# A minibinder against an Acetobacteraceae DUF3465 protein

The binder covers a patch of tyrosine-bearing strands, edged by loops and dotted with charges of both signs. This surface belongs to a DUF3465 domain-containing protein from an Acetobacteraceae bacterium, and the binder is a helical chain of 76 residues. Structures and binding verdicts alike are predictions from a modeled interface, never measurements.

Target sequence: MAVEMPANCDNSAFLKEEASNAQNYFQRRAPDMPVHICGEVTRTFPAKKTRSGRHFYFLLNIVPHKAIRIVVNLDEMQNHRPYIRVGDRVEVQGRYYYDNPHSQGVDWTHHGTSQKWGWPGFVAVNGQKFD

Starting binder: MSLYEQLLQSDEFQDLAREMEGAGLPRARLERLLAEFVADARRRGYTSATIKDFEEWIMGNPLAPAARRALRRVIN

Each variant is built on and compared with the template, meaning the best design so far. Changes are always in the binder.

## The loops around target Arg51 and Lys116

What does p.Ala41Gln/p.Gly60Ala do to the starting design? It underperforms in silico. Position 41, in helix 3, makes no lasting contact either way. In helix 4, the new methyl of Ala60 rests against target Lys116, which glycine did not engage. The binder's terminal Asn76, however, loses its packing with target Val71, which may offset that gain.

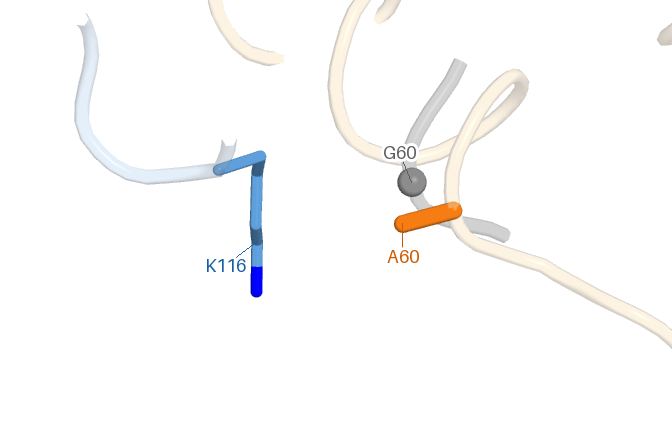
The p.Gly60Ala change beside target Lys116, with the old side chain gray, the new one orange and the target blue, as in all close-ups. The close-ups each come from a single predicted structure, whose polar contacts are dashed; a bond that most other predictions lack is treated as absent in the text.

How does p.Glu12Asp/p.Val38Ala fare? Computed binding goes down. In helix 2, Asp12 keeps the backbone hydrogen bond that Glu12 made with target Arg51 and adds a salt bridge, but binder Glu19 loses its own bridge to that arginine. One acid seems merely to replace another, and binder Ile75's new packing on target Ser52 brings no net benefit. Position 38 stays off the interface, though alanine may support helix 3 less well.

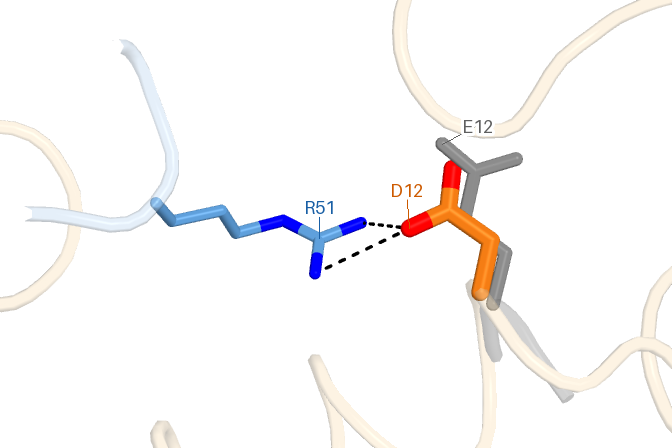
The p.Glu12Asp change with target Arg51.

What about p.Glu12Asp/p.Gly60Ala? This pair is predicted to impair binding. Asp12 again takes over the Arg51 salt bridge from Glu19, while Ala60 finds no stable partner. On this template, the changes rearrange the charge pairing without enlarging the interface.

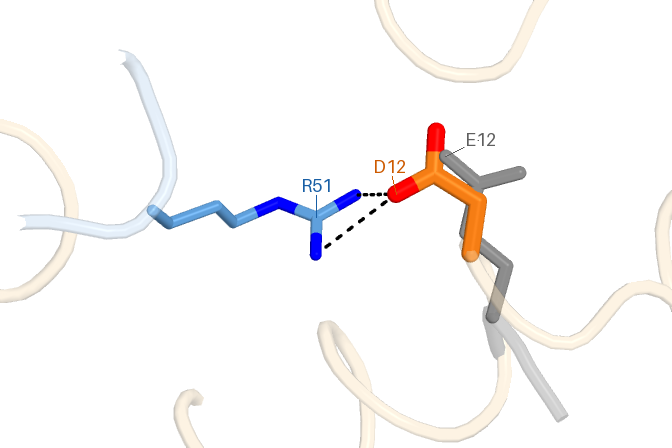
Target Arg51 and the p.Glu12Asp change.

And the combination p.Glu12Asp/p.Val38Ala/p.Gly60Ala? It is less likely to bind, by the model. Of the original residues, only Glu12 holds the target, at Arg51. The variant has no reliable placement, so there are no new contacts to explain the result.

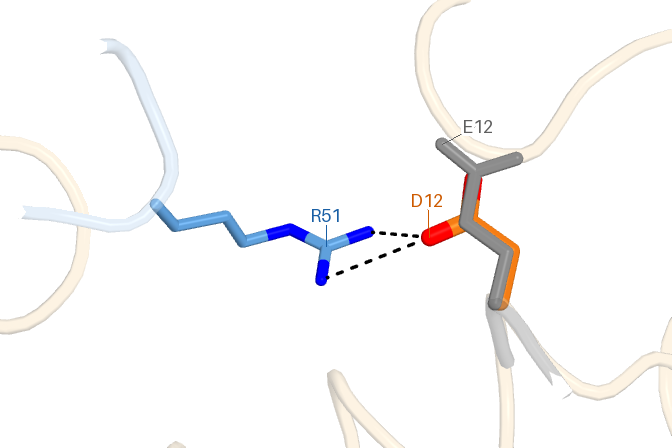
A close view of p.Glu12Asp and target Arg51.

## Binder helices 4 and 5

What follows from p.Pro65Tyr/p.Arg68Tyr/p.Ile75Leu, all in helix 5? Computed binding falls sharply, and the binder's position becomes uncertain. In the template, Pro65 lies against target Arg29 and Arg68 pairs with target Asp32. Ile75 packs on target Arg51 and makes backbone hydrogen bonds to Thr50, Ser52 and His55. Tyrosine cannot supply Arg68's charge, a plausible cost, although the changes cannot be separated here.

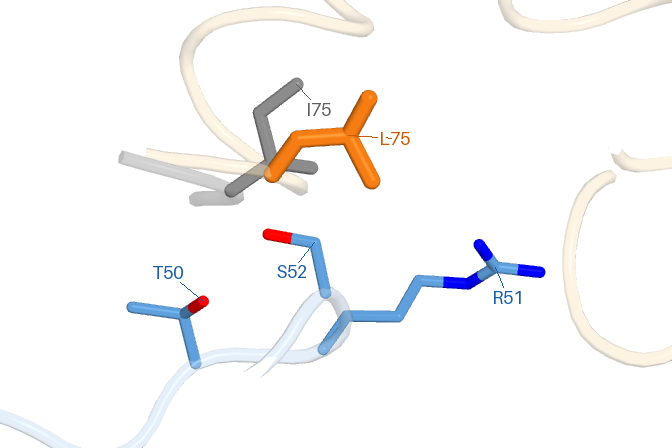
The p.Ile75Leu change beside target Thr50, Arg51 and Ser52.

How does the model judge p.Glu56Ser/p.Leu63Phe/p.Arg72Trp? The variant underperforms badly, with no dependable pose. Glu56 normally hydrogen-bonds to target Ser114, and Leu63 only grazes target Arg29. Arg72 bridges target Asp32 and Asp99 and packs on Tyr97, despite the positive Arg95 nearby. Tryptophan could pack against a tyrosine but cannot balance those acids, and serine may be too short for Glu56's role.

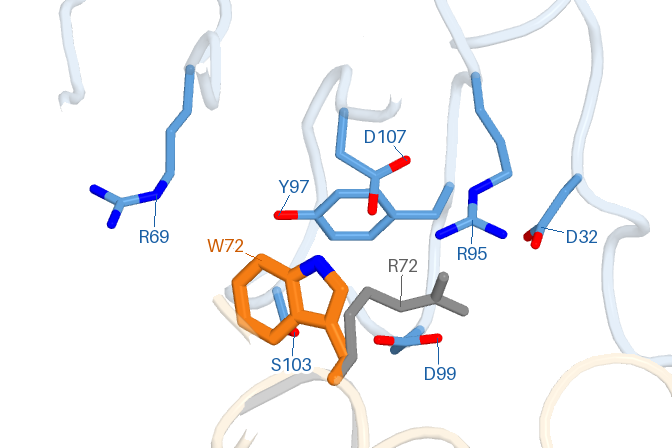
The p.Arg72Trp change, overlaid on the template's pose, with target Asp32, Arg95, Tyr97, Asp99 and Asp107 among the residues drawn.

What happens with p.Ile58Leu/p.Val74Leu? The model finds binding far less likely and settles on no clear complex. Ile58 has no regular target contact, whereas Val74 sits against target Arg51. Both changes preserve hydrophobicity, so shape is the likelier issue, either within the binder or beside the arginine.

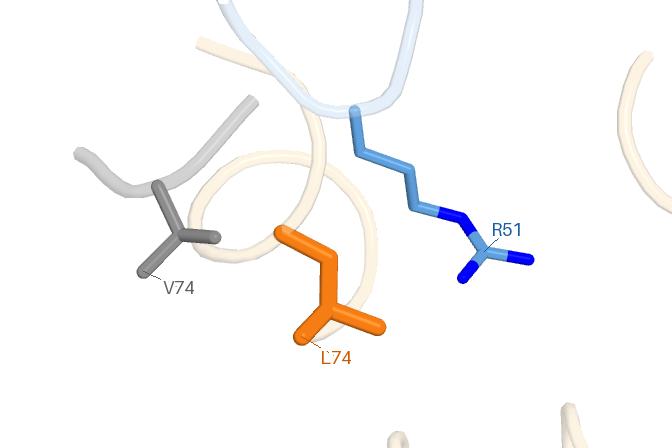
The p.Val74Leu change next to target Arg51.

Where does p.Leu16Ala/p.Glu55Arg/p.Val74Pro lead? It is predicted to impair binding severely, and no trustworthy pose emerges. All the original residues pack on target Arg51, and Glu55 also forms a salt bridge with it. Alanine removes packing surface, arginine brings a repelling charge, and proline may distort helix 5. Any of these could spoil the pocket.

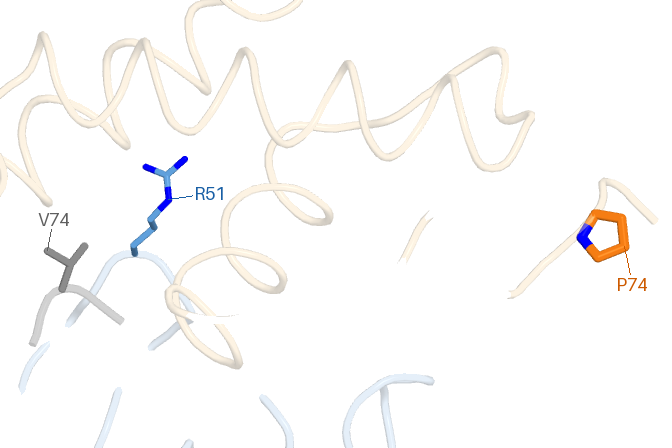
The p.Val74Pro change and target Arg51, with the variant superposed on the template's pose.

What is the effect of p.Glu55Asp/p.Arg68Lys? Computed binding drops, and the docking is unresolved. The template's Glu55 pairs with target Arg51 and its Arg68 with target Asp32. Both charges survive, but aspartate is shorter and lysine lacks arginine's broad hydrogen-bonding head. Reach and geometry appear to matter as well as sign.

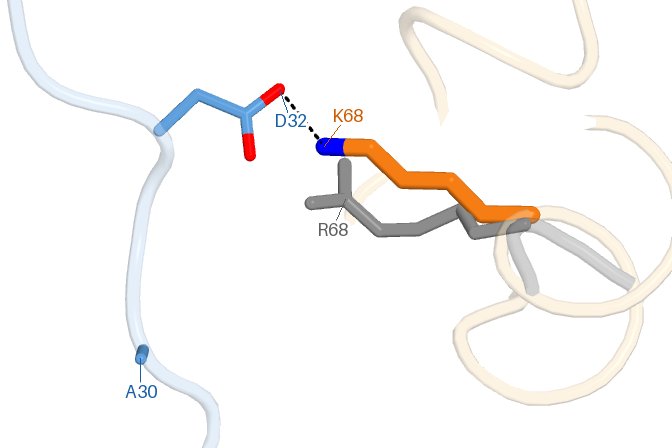
The p.Arg68Lys change near target Ala30 and Asp32.

How does p.Glu19Tyr/p.Glu56Ser/p.Trp57Val compare? It underperforms by a wide margin in silico and lacks a credible pose. The changes remove the acid through which Glu19 pairs with target Arg51 and shorten Glu56, the partner of target Ser114. Trp57 only brushes target Lys116, but replacing so large a ring may loosen the binder's own packing.

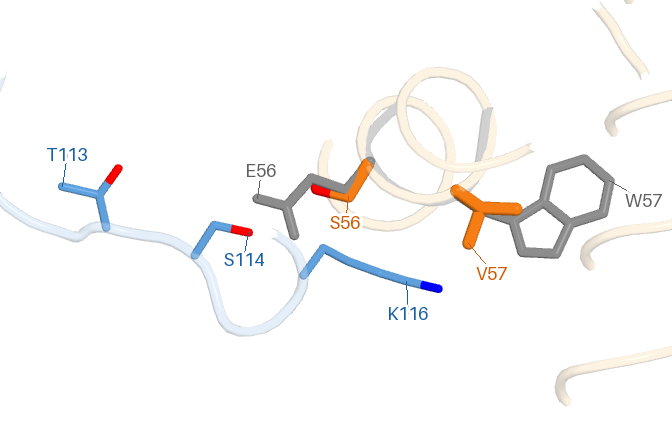
The p.Glu56Ser/p.Trp57Val changes near target Thr113, Ser114 and Lys116, overlaid on the template's pose.

## The binder's tail and the edge of the interface

What does p.Leu63Val/p.Asn76Gln bring? Binding is less likely, by the model. Val63 gives up leucine's faint touch on target Arg29. Gln76 retains asparagine's backbone hydrogen bond to target Tyr57, hydrogen bond to Asp107 and packing on Val71. It stops packing on Asp107 but reaches target Arg69 and Tyr97. The binder shifts, and its Arg72 is no longer close to the like charge of target Arg95. These seemingly helpful contacts do not explain the decline.

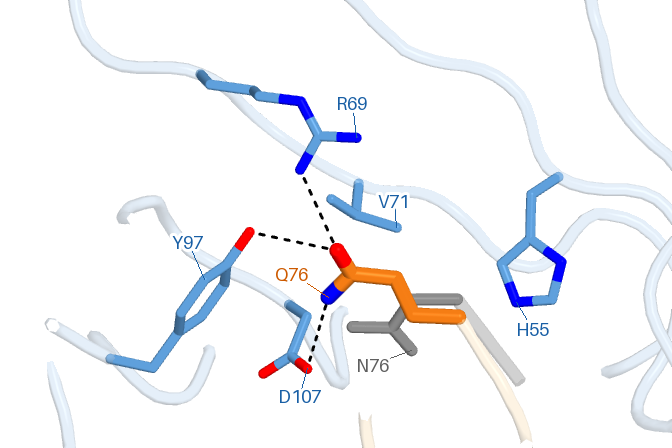
The p.Asn76Gln change among target His55, Arg69, Val71, Tyr97 and Asp107.

What comes of p.Gln6Arg/p.Ala41Gln/p.Leu71Val? It outperforms the starting design in silico and becomes the template. None of these positions held the target before, and now Gln41 just skims target Gln115. Elsewhere, binder Glu56 gains a salt bridge to target Arg95, although binder Arg69 nears the like-charged target Arg29. The benefit is probably indirect, perhaps a reseating of the helices, and no single change can claim it.

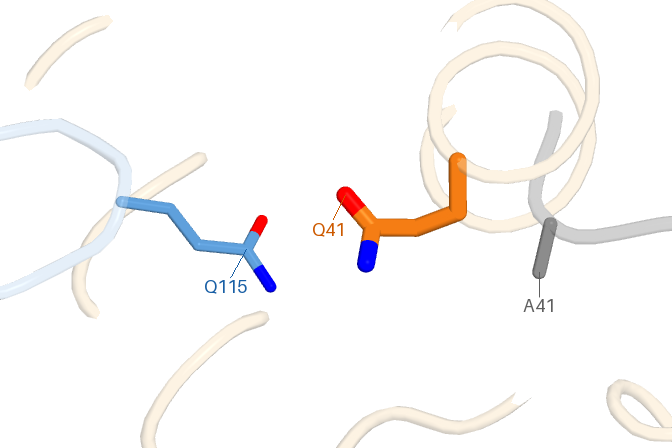
The p.Ala41Gln change beside target Gln115.

## Target Arg51 and Arg95

How does the new template respond to p.Leu16Asn/p.Glu55His? Computed binding plunges, leaving no reliable pose. Leu16 and Glu55 both flank target Arg51 in the template. Asparagine puts a polar group where leucine offered a greasy surface, and histidine lacks the negative charge for a salt bridge, so both plausibly weaken the pocket.

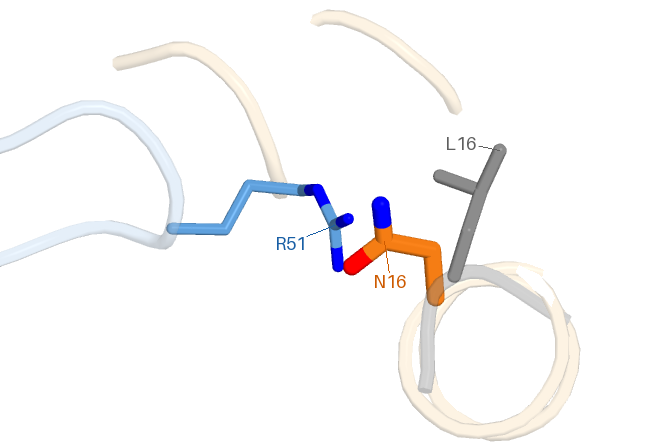
The p.Leu16Asn change and target Arg51, superposed on the template's pose.

What about the neighboring changes p.Glu55Gln/p.Glu56His? They are predicted to impair binding heavily, and the complex is poorly defined. Glu55 pairs with target Arg51, and Glu56 now pairs with target Arg95. Glutamine keeps glutamate's size, but neither replacement is negative, which suggests that this stretch of helix 4 needs acidic character.

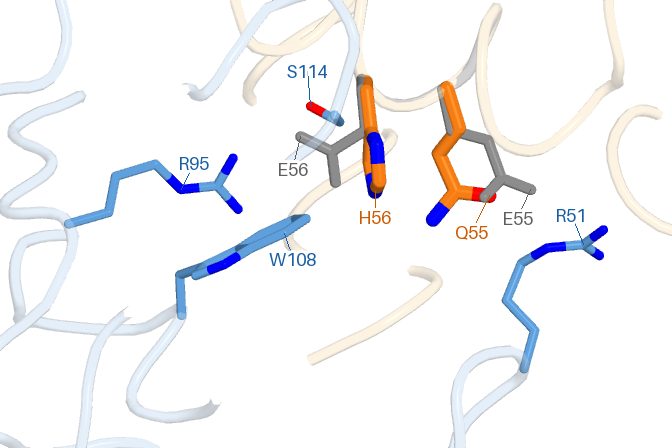
The p.Glu55Gln/p.Glu56His changes with target Arg51, Arg95, Trp108 and Ser114, overlaid on the template's pose.

How does p.Glu12Lys/p.Val74Ile/p.Asn76Asp perform? It is much less likely to bind, by the model, which cannot place it firmly. In this template Glu12 only grazes target Arg51, while Val74 packs on that residue and shares a backbone hydrogen bond with it. Asn76 hydrogen-bonds to target Asp107. Lys12 could repel Arg51, Asp76 could repel Asp107, and Ile74 adds bulk to a possibly tight spot.

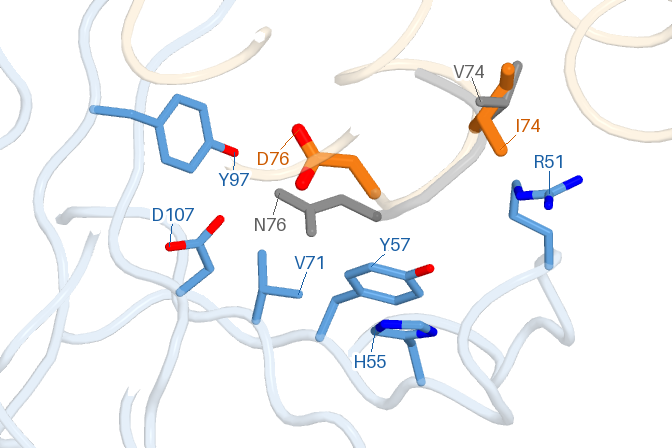
The p.Val74Ile/p.Asn76Asp changes, superposed on the template's pose, with target Arg51, His55, Tyr57, Val71, Tyr97 and Asp107.

What does p.Glu12Asp/p.Gly60Ala do on the present template? Computed binding rises greatly, and this variant becomes the template. Asp12 turns a glancing contact into a salt bridge with target Arg51, and Ala60 packs on target Lys116. Binder Met59 now rests on target Arg95, and binder Arg72 gains a bridge to target Asp107. At Arg51, Glu19's bridge and Glu55's packing are lost.

The same pair underperformed on the starting design, so its value depends on the Arg6, Gln41 and Val71 background. That background may seat the binder so that the additional contacts can form.

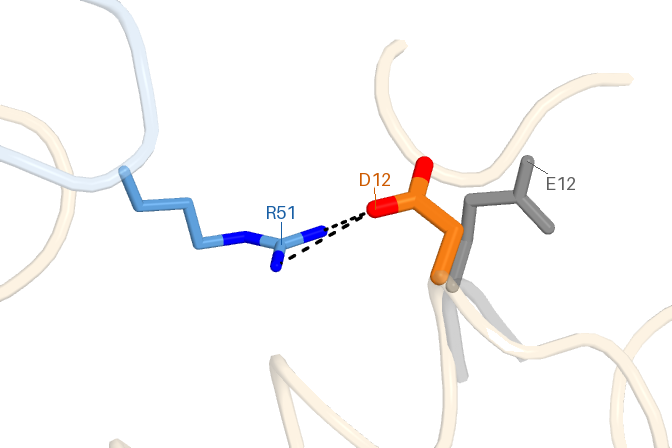
The p.Glu12Asp change shown with target Arg51.

## The binder's C-terminal end and helix 2

What results from p.Arg72Met/p.Asn76Thr? The variant falls far short in silico and has no convincing pose. Arg72 now bridges target Asp32 and Asp107 while lying on Tyr97, and Asn76 contacts target Tyr57, Val71 and Asp107. Methionine offers length without charge, and threonine is shorter and branched. Together they probably dismantle the polar network around Asp107.

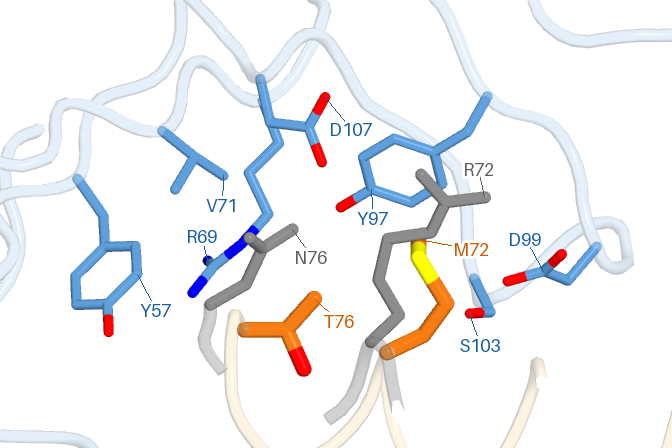
The p.Arg72Met/p.Asn76Thr changes, overlaid on the template's pose, with target residues including Tyr57, Val71, Tyr97, Asp99 and Asp107.

And p.Ala66Arg/p.Ile75Leu? Computed binding is essentially unchanged, and the template stays. Position 66 remains clear of the target. Leu75 preserves the backbone hydrogen bonds to target Thr50, Ser52 and His55 and the packing on Arg51, adding contact with Ser52. A grip made largely through the backbone can plausibly accept either side chain. This hints that the tyrosines were the larger problem when Leu75 appeared earlier, though the template differed.

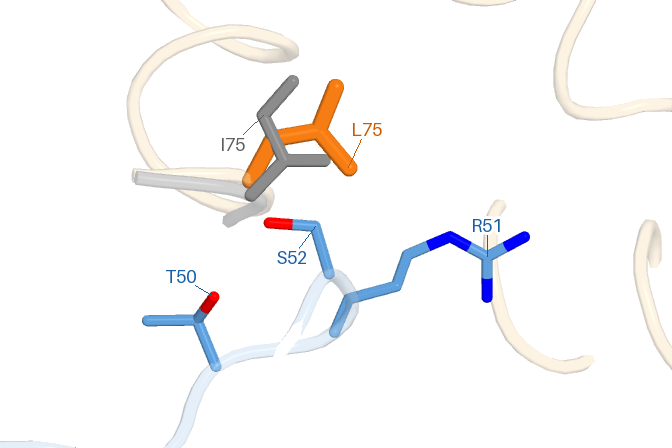
Target Thr50, Arg51 and Ser52 around the p.Ile75Leu change.

How does p.Leu16Phe/p.Tyr46Arg turn out? It is predicted to impair binding greatly. Phe16 still packs on target Arg51, while Arg46 loses tyrosine's light touch on target Gln115. Binder Glu56 and Met59 both release target Arg95, and Glu56 packs on target Lys116 instead. Binder Arg44 is no longer near that lysine's like charge, but the loss at Arg95 seems to matter more.

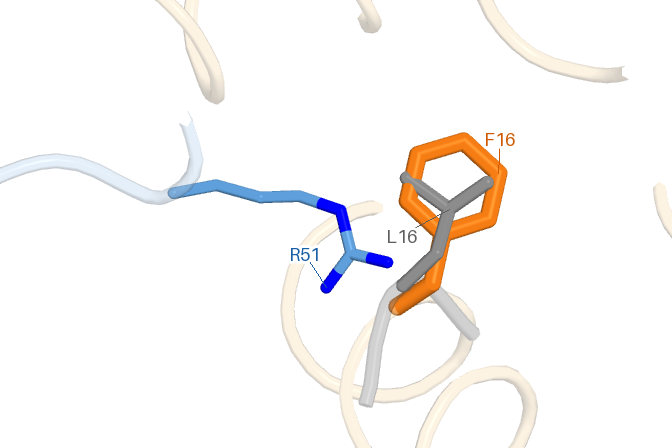
The p.Leu16Phe change against target Arg51.

## The interface as a whole

The best design carries p.Gln6Arg/p.Glu12Asp/p.Ala41Gln/p.Gly60Ala/p.Leu71Val. It far outperforms the starting binder in silico, and its interface is confidently predicted.

Final binder: MSLYERLLQSDDFQDLAREMEGAGLPRARLERLLAEFVADQRRRGYTSATIKDFEEWIMANPLAPAARRAVRRVIN

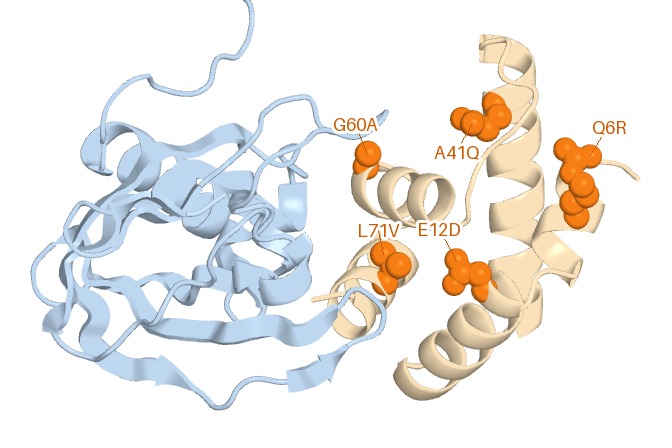
The final complex, with the target pale blue, the binder pale orange and side chains that differ from the start as orange spheres.

The predictions favor enclosing target Arg51 with both acids and modestly sized hydrophobic residues. Binder Asp12 and Glu55 supply the salt bridges, Leu16 and Glu19 pack alongside, and Val74 and Ile75 hold that loop through backbone hydrogen bonds. Leucine appears equally acceptable at 75.

Along helix 4, they favor acidic Glu56 and hydrophobic Met59 against target Arg95, with a small Ala60 against Lys116. Binder Lys52 also pairs with target Glu76. Helix 5 is best served by arginines, with Arg68 bridging target Asp32 and Asp99, and Arg72 bridging Asp32 and Asp107 beside Tyr97. The short amide of Asn76 completes the contact with Asp107.

The model disfavors variants that remove or reverse these charges, shorten Glu55, or replace Leu16, Val74 or Asn76, even conservatively. Every variant combines changes, so these preferences are inferences. The advantage of Asp12 with Ala60 appears only alongside Arg6, Gln41 and Val71, so the predictions favor keeping that set together.